# A helical minibinder for a Flavobacteriaceae sorting domain protein

An isoleucine on a short loop offers a binder both a hydrophobic side chain and a backbone open to hydrogen bonding. It belongs to the target, a secretion system C-terminal sorting domain-containing protein from Flavobacteriaceae.

Target sequence: MGLDNIYFSVSTLNTEIYNVKKNSILLSPNPSSDFIKISNLTKKEDYKIYNIIGAEIKKGPISNNQKLDISKLSKGIYVIKFENGNALKFIKK

Starting binder, 66 residues: SSEEEEEEERELREMLMITRRTKRYFRRMIRRSDDERAKYYKERLEILEEIEEIILEELEEVEAQQ

A model of the two together, with the target as the first chain:
């Protein structure tokens, strides 16, 4: 949902201004080997990780800046999706 | 180095082929399935469409580096 929304300057009078839509939930490192860390999460969210055949291979809750262990995943490309509809890609090496 | 980029490109192309083959399989299964199973395959197909876009973007980046 709407992860490509253009941010705009709105009037400074409500919390939506401070919630300038950052399509910038961030994943680091990428490529990664042992863990990924998700930054700029505004609240604890449930995630799901999918492999290149669309199979869900891992899920759980995640908090801002929490390291998520991916050391047991096979090398490849993955997508992590969150409750809010945002998705990020990462490369496991 | 360029050897690493060539290997990455080959891996990405292999992943793309696997993803596309899997999408074709899911489309076929949707046609052959009752409503509940078709819903399952449709959900997976949507995820594969996102994955394919990501692979294509990565391929463009690797090719632009060459």
């Amino acid at each position: 949902m709407g992860l490509d929304n253009i941010y705009f300057s709105v009037s400074t009078l409500n919390t939506e201004i401070y919630n300038v839509k950052k399509n910038s939930i961030l994943l680091s490192p990428n490529p990664s080997s042992d863990f990924i860390k998700i930054s700029n999460l505004t609240k604890k969210e449930d995630y799901k990780i999918y492999n290149i055949i669309g199979a869900e291979i891992k899920k759980g809750p995640i908090s801002n800046n929490q390291k998520l262990d991916i050391s047991k995943l096979s090398k490849g490309i993955y997508v992590i999706k969150f409750e809010n509809g945002n998705a990020l890609k990462f490369i496991k090496k | 180095s360029s050897e690493e980029e060539e290997e990455e490109e080959r891996e990405l192309r292999e992943m793309l082929m696997i993803t596309r083959r899997t999408k074709r399989y899911f489309r076929r299964m949707i046609r052959r399935s009752d409503d509940e199973r078709a819903k399952y395959y449709k959900e997976r197909l949507e995820i594969l469409e996102e994955i394919e876009e990501i692979i294509l973007e990565e391929l463009e980046e690797v090719e632009a580096q060459q």

That residue, target Ile52, meets Met15, Ile18 and Thr19 of the binder's first helix and Ile51 of its second. The second helix also crosses target strands bearing Tyr50 and Val79, while target Lys75, Lys81 and Lys89 pair with binder glutamates. All structures and outcomes here come from comparing computed models, not from measurement. Each variant is built on the best design so far and judged against it.

## Contacts with the target loop

M15G removes a first-helix side chain that rests on target Ile52, Gly76 and Ile77. Predicted binding is essentially unchanged, and Met15 stays. Glycine only grazes the two isoleucines, which suggests that the methionine's packing adds little here.

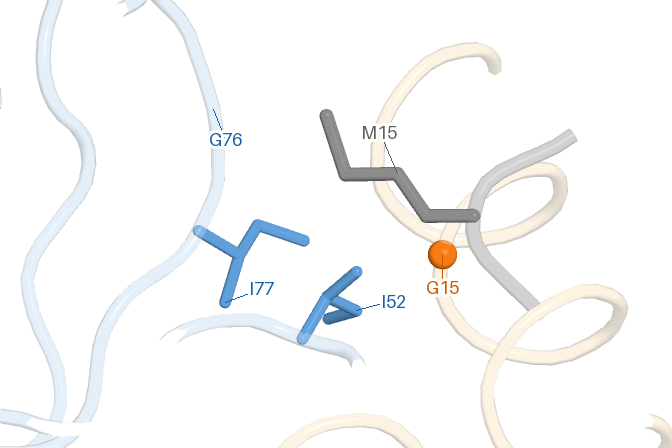
M15G beside target Ile52, Gly76 and Ile77, with the old side chain in gray, the new residue in orange and target residues in blue. These views use one predicted model apiece and draw its polar contacts as dashes; the description keeps to bonds found in a majority of the models.

R44E and I47V alter the second helix, where Arg44 hydrogen-bonds to the backbone of target Ile53 and Gly54 and touches Ala55, and binder Ile47 lies against target Tyr50. Predicted affinity is far lower, and both changes are dropped. The variant has no reliable placement. Glutamate cannot donate hydrogen bonds as arginine does, a plausible cause, although the smaller valine may contribute.

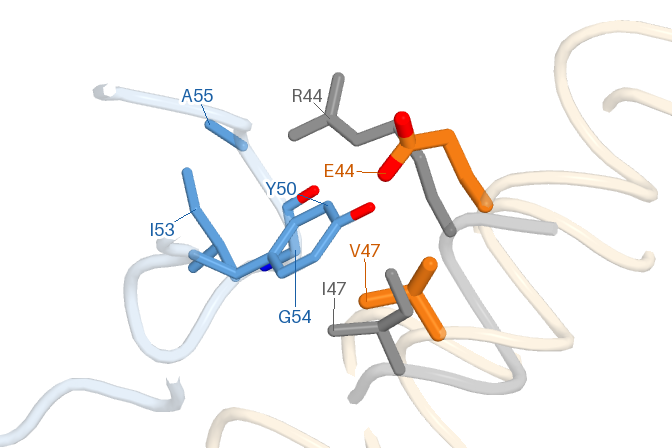
R44E and I47V with target Tyr50, Ile53, Gly54 and Ala55.

## Along the target strands

E50M replaces a second-helix glutamate that forms a salt bridge with target Lys81. Computed binding goes up sharply, and the change is kept. Met50 settles on target Val79 and Ala87, while binder Arg44 leaves target Ala55 for Tyr50 and a salt bridge with Glu56. Covering nonpolar strand surface is probably worth more than the original charge pair.

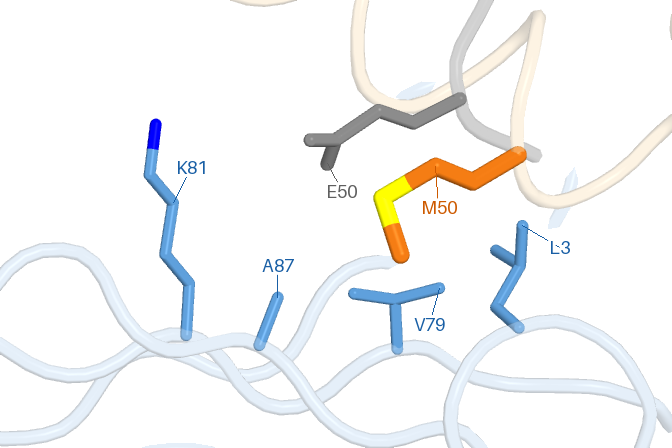
E50M with target Val79, Lys81 and Ala87.

M15I puts a branched side chain where the binder's methionine now touches target Ile52 and Ile77. The variant is a much poorer predicted binder, so Met15 remains. Isoleucine reaches the same partners, but binder Glu11 loses its salt bridge, Thr19 its hydrogen bond and Arg44 its contact with target Tyr50. Since glycine was tolerated, the likely trouble is bulk near the backbone shifting the binder.

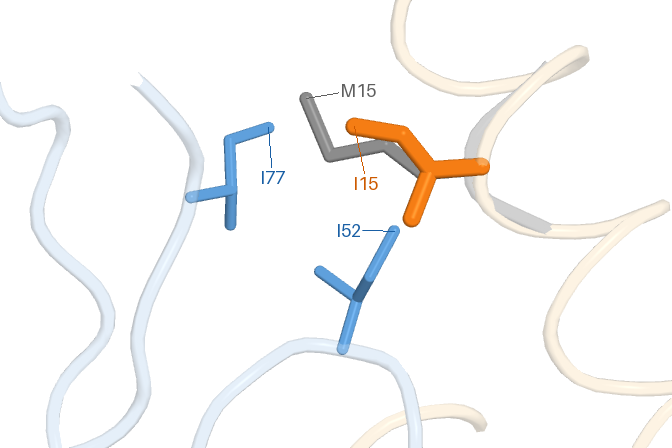
M15I with target Ile52 and Ile77, the old binder laid onto the new pose.

K23M changes a first-helix lysine with no lasting target contact, and E58Q a second-helix glutamate that now lies against target Ile91. Predicted binding is improved, and both are carried forward. Met23 finds no steady partner and Gln58 only brushes target Ile91, so the contacts neither explain the gain nor assign it to either change.

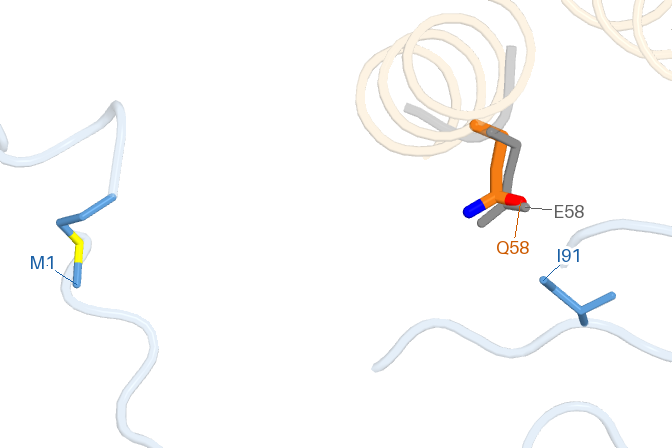
E58Q with target Met1 and Ile91.

M15E and F26V act on the first helix, where Met15 meets target Ile52 and Ile77 and binder Phe26 skims target Ile53. Predicted affinity is lower, and neither is kept. Glu15 retains only target Ile52, Val26 has no stable contact, and binder Ile51 loses target Val79. A charge beside hydrophobic residues may be costly, but its effect is not isolated.

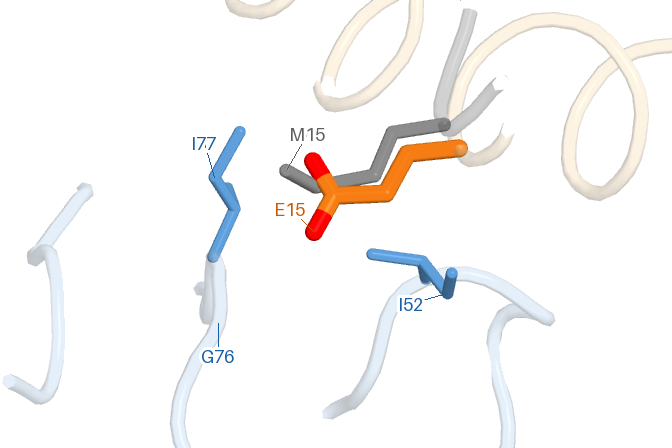
M15E with target Ile52, Gly76 and Ile77.

## The hydrophobic face of the second helix

L48Y enlarges a binder leucine seated on target Ile53 and Gly54, while Q58R replaces the glutamine at the fringe of target Ile91. Computed binding goes down steeply, and the pair is discarded. No dependable bound arrangement emerges. Tyrosine may be too large to sit against the loop, or arginine may be repelled by target Lys89.

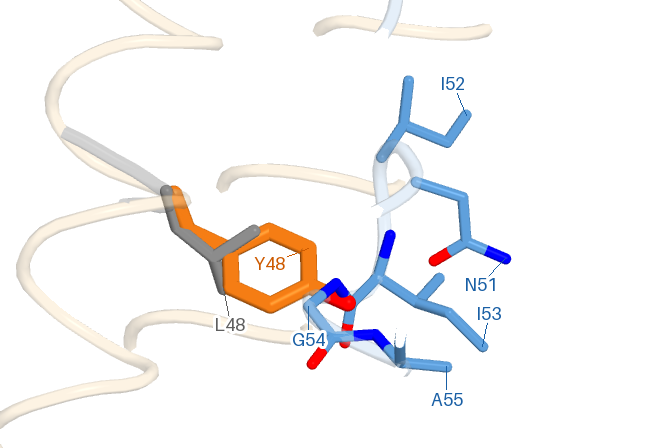
L48Y with target Asn51 through Ala55, the variant laid onto the earlier design's pose.

I47V, this time alone, shortens the binder side chain lying across target Tyr50 and Val79. It is expected to reduce affinity, and Ile47 stays. Valine keeps both partners, and binder Glu46 gains a salt bridge with target Lys81. The missing carbon probably leaves a looser fit, even though the same residues touch.

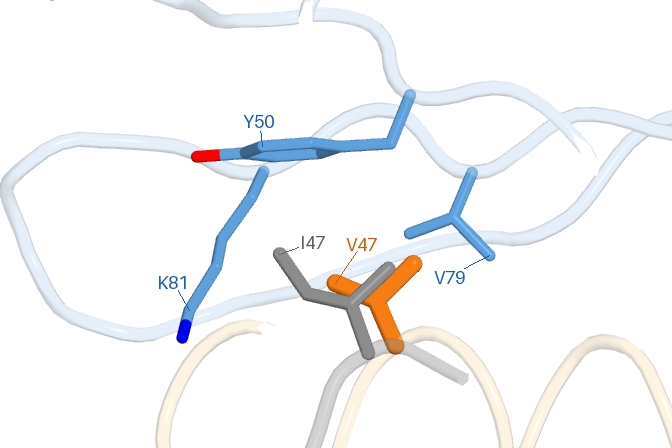
I47V with target Tyr50, Val79 and Lys81.

I51V and I55V trim two binder isoleucines, the first in contact with target Ile52 and Val79, the second just reaching Ile77. Predicted binding is reduced, and both isoleucines remain. Val51 loses target Val79, while Val55 keeps its marginal contact. This points toward position 51, without proving it responsible.

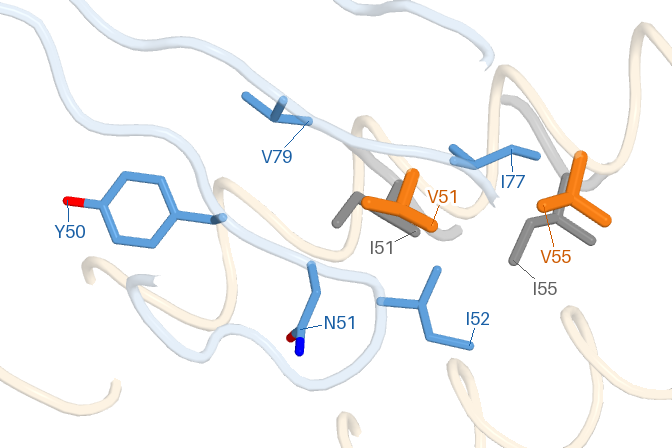
I51V and I55V with target Ile52, Ile77 and Val79.

L12I alters a first-helix leucine that grazes target Ile77, and I47Y puts an aromatic ring in place of the isoleucine on target Tyr50 and Val79. Predicted affinity is much lower, so neither is adopted. The binder cannot be placed with confidence. Crowding at position 47 is a reasonable inference, though L12I may share the blame.

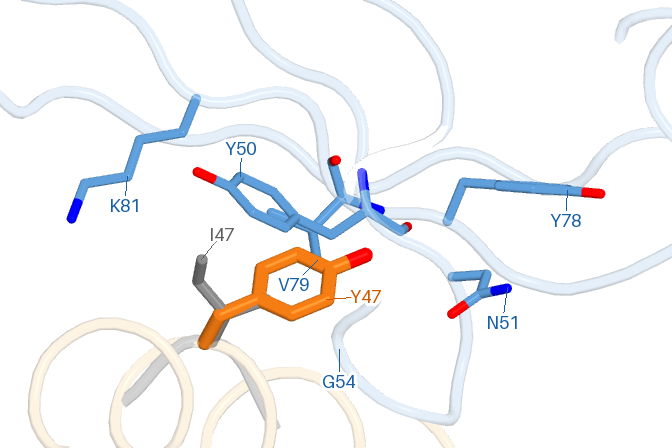
I47Y with target Tyr50, Val79 and Lys81, the variant laid onto the earlier design's pose.

I51T makes the binder residue on target Ile52 and Val79 smaller and more polar, while Q58L makes the one near target Ile91 hydrophobic. The result is a far poorer predicted binder and is set aside. Leu58 lies against target Ile77 and Ile91, but Thr51 no longer reaches target Val79. As with valine, position 51 is probably underfilled, now with a hydroxyl in nonpolar surroundings, although the two changes are not separated.

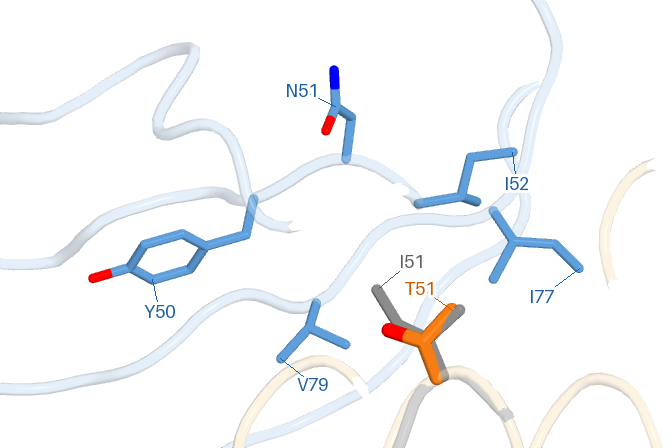
I51T with target Ile52, Ile77 and Val79.

## The flanks of the hydrophobic patch

F26Y adds a hydroxyl to the first-helix ring that lightly touches target Ile53. Predicted binding is about the same, and Phe26 stays. Tyr26 hydrogen-bonds to the backbone of that isoleucine, perhaps merely replacing a bond to water.

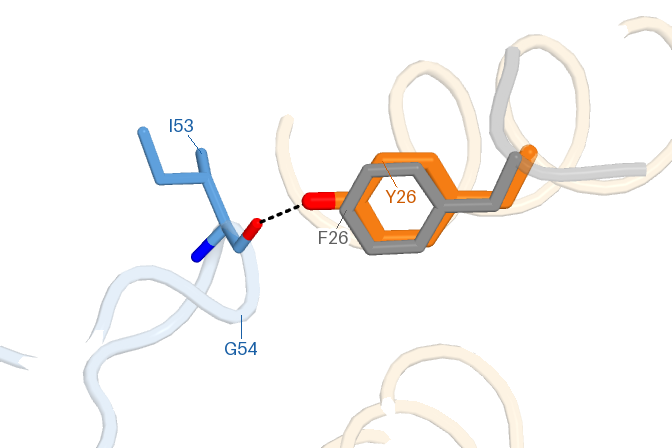
F26Y with target Ile53 and Gly54.

M50V shortens the binder methionine spanning target Val79 and Ala87. Computed binding goes down, and Met50 is retained. Valine touches only target Val79, suggesting that this position needs reach as well as hydrophobicity.

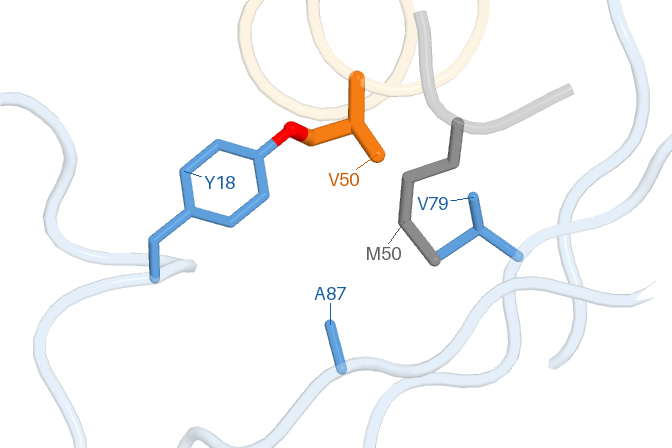
M50V with target Tyr18, Val79 and Ala87.

I54L moves the branch point of a second-helix side chain resting on target Ile77 and Lys89. This change is expected to enhance affinity and is carried forward. Leu54 additionally reaches target Phe90 and Ile91. Binder Met50 gains target Leu88, and binder Ile51 takes over from Met15 against target Ile77. The second helix may simply sit better on the strands.

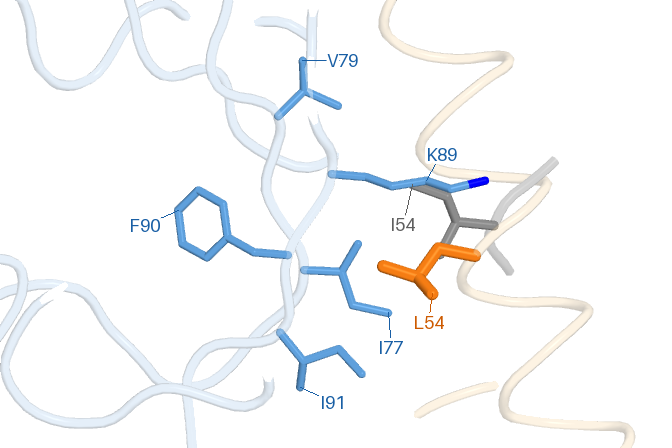
I54L with target Ile77, Lys89, Phe90 and Ile91.

L54T exchanges that leucine, with its contacts to target Ile77, Lys89, Phe90 and Ile91, for a small polar residue. Predicted affinity holds roughly steady, and Leu54 stays. Threonine touches only target Ile77, so leucine's wider contacts do not explain its advantage over isoleucine. Possibly both replacements relieve an awkward fit.

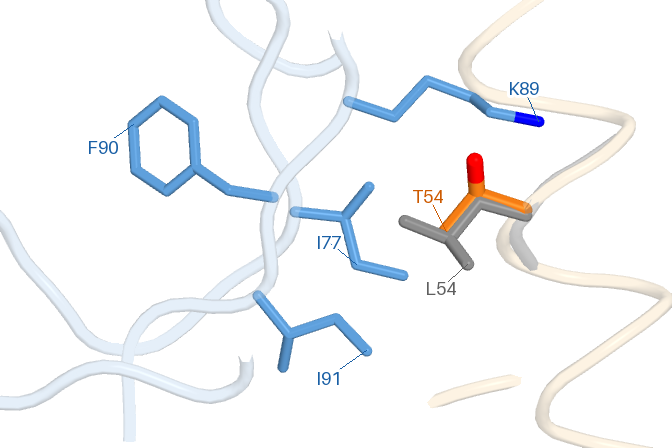
L54T with target Ile77, Lys89, Phe90 and Ile91.

## Polar residues facing the loops

E11V removes the first-helix glutamate paired with target Lys75. Predicted binding is reduced, and Glu11 is kept. Valine makes no persistent contact, and although binder Met15 regains target Ile77, this apparently does not repay the lost salt bridge.

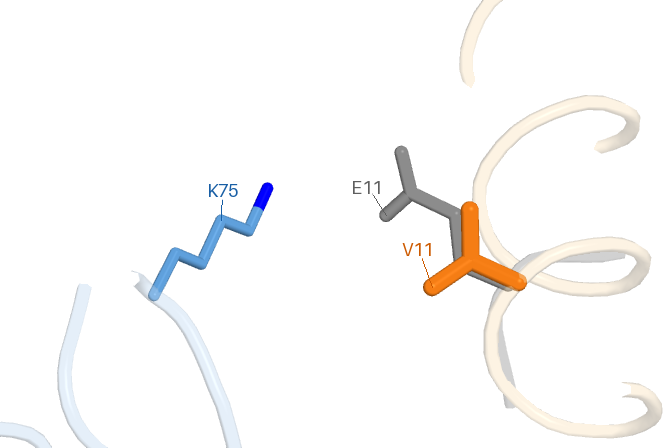
E11V with target Lys75.

T22H places an imidazole ring where a first-helix threonine leans on target Ile53. Computed binding is effectively unchanged, and Thr22 remains. Histidine meets the same residue, so the position seems to have room for either shape.

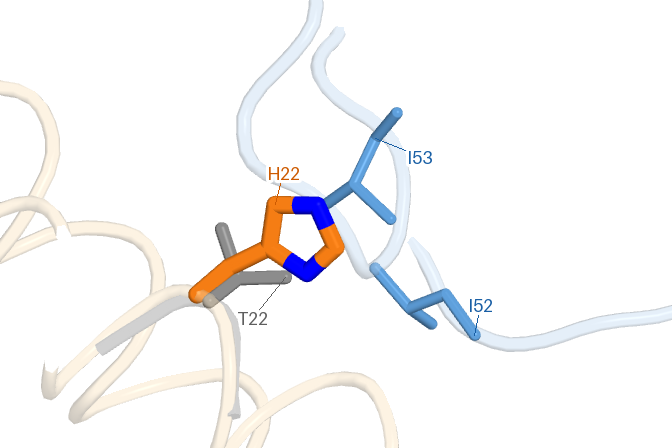
T22H with target Ile52 and Ile53.

E11N and R44N replace the binder glutamate paired with target Lys75 and the arginine that lies on target Tyr50 and hydrogen-bonds to the Gly54 backbone. Predicted affinity is lower, and both changes are dropped. Asn11 has no steady partner, Asn44 scarcely reaches the arginine's former partners, and binder Leu48 loses a contact with target Ile52. Given E11V, the missing salt bridge probably contributes, while the share of R44N is uncertain.

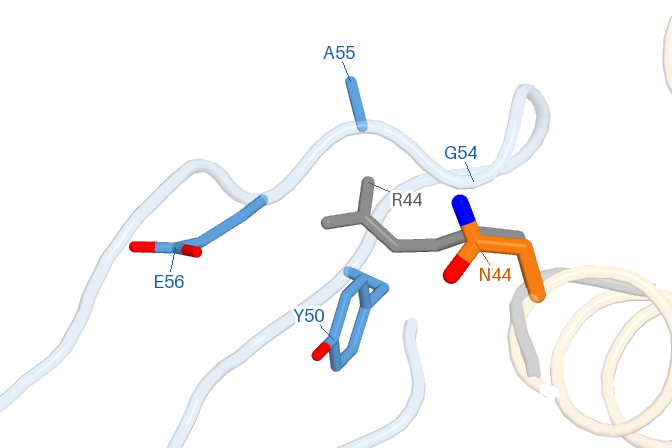
R44N with target Tyr50, Gly54, Ala55 and Glu56.

## The whole interface

The best design overall carries K23M, E50M, I54L and E58Q. It is a far better predicted binder than the start, with a confidently modelled interface.

Final sequence: SSEEEEEEERELREMLMITRRTMRYFRRMIRRSDDERAKYYKERLEILEMIEELILEQLEEVEAQQ

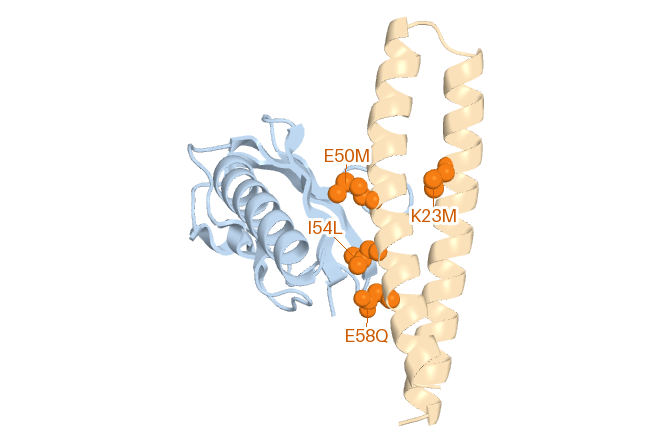
The final complex, with the target pale blue, the binder pale orange and side chains that differ from the start as orange spheres.

The predictions favor a closely fitted hydrophobic face over target Tyr50, Ile52, Ile77, Val79 and Ala87. On the binder, this means a long nonpolar side chain such as methionine at 50, isoleucine at 47 and, judging from paired changes, isoleucine at 51 and leucine at 48. Leucine at 54 is preferred to isoleucine, though threonine does about as well.

Around that face, the models favor keeping binder Glu11 opposite target Lys75. They also show binder Thr19 and Arg44 hydrogen-bonding to the target loop's backbone, and binder Glu53 and Glu57 pairing with target Lys89, though none of these is tested alone. Binder positions 22 and 26 accept histidine and tyrosine without predicted gain.

The predictions argue against isoleucine at binder position 15 and against shortening 47 or 50 to valine. Less certainly, because the evidence comes from pairs, they disfavor glutamate at 15 or 44, tyrosine at 47 or 48, and a smaller or polar residue at 51.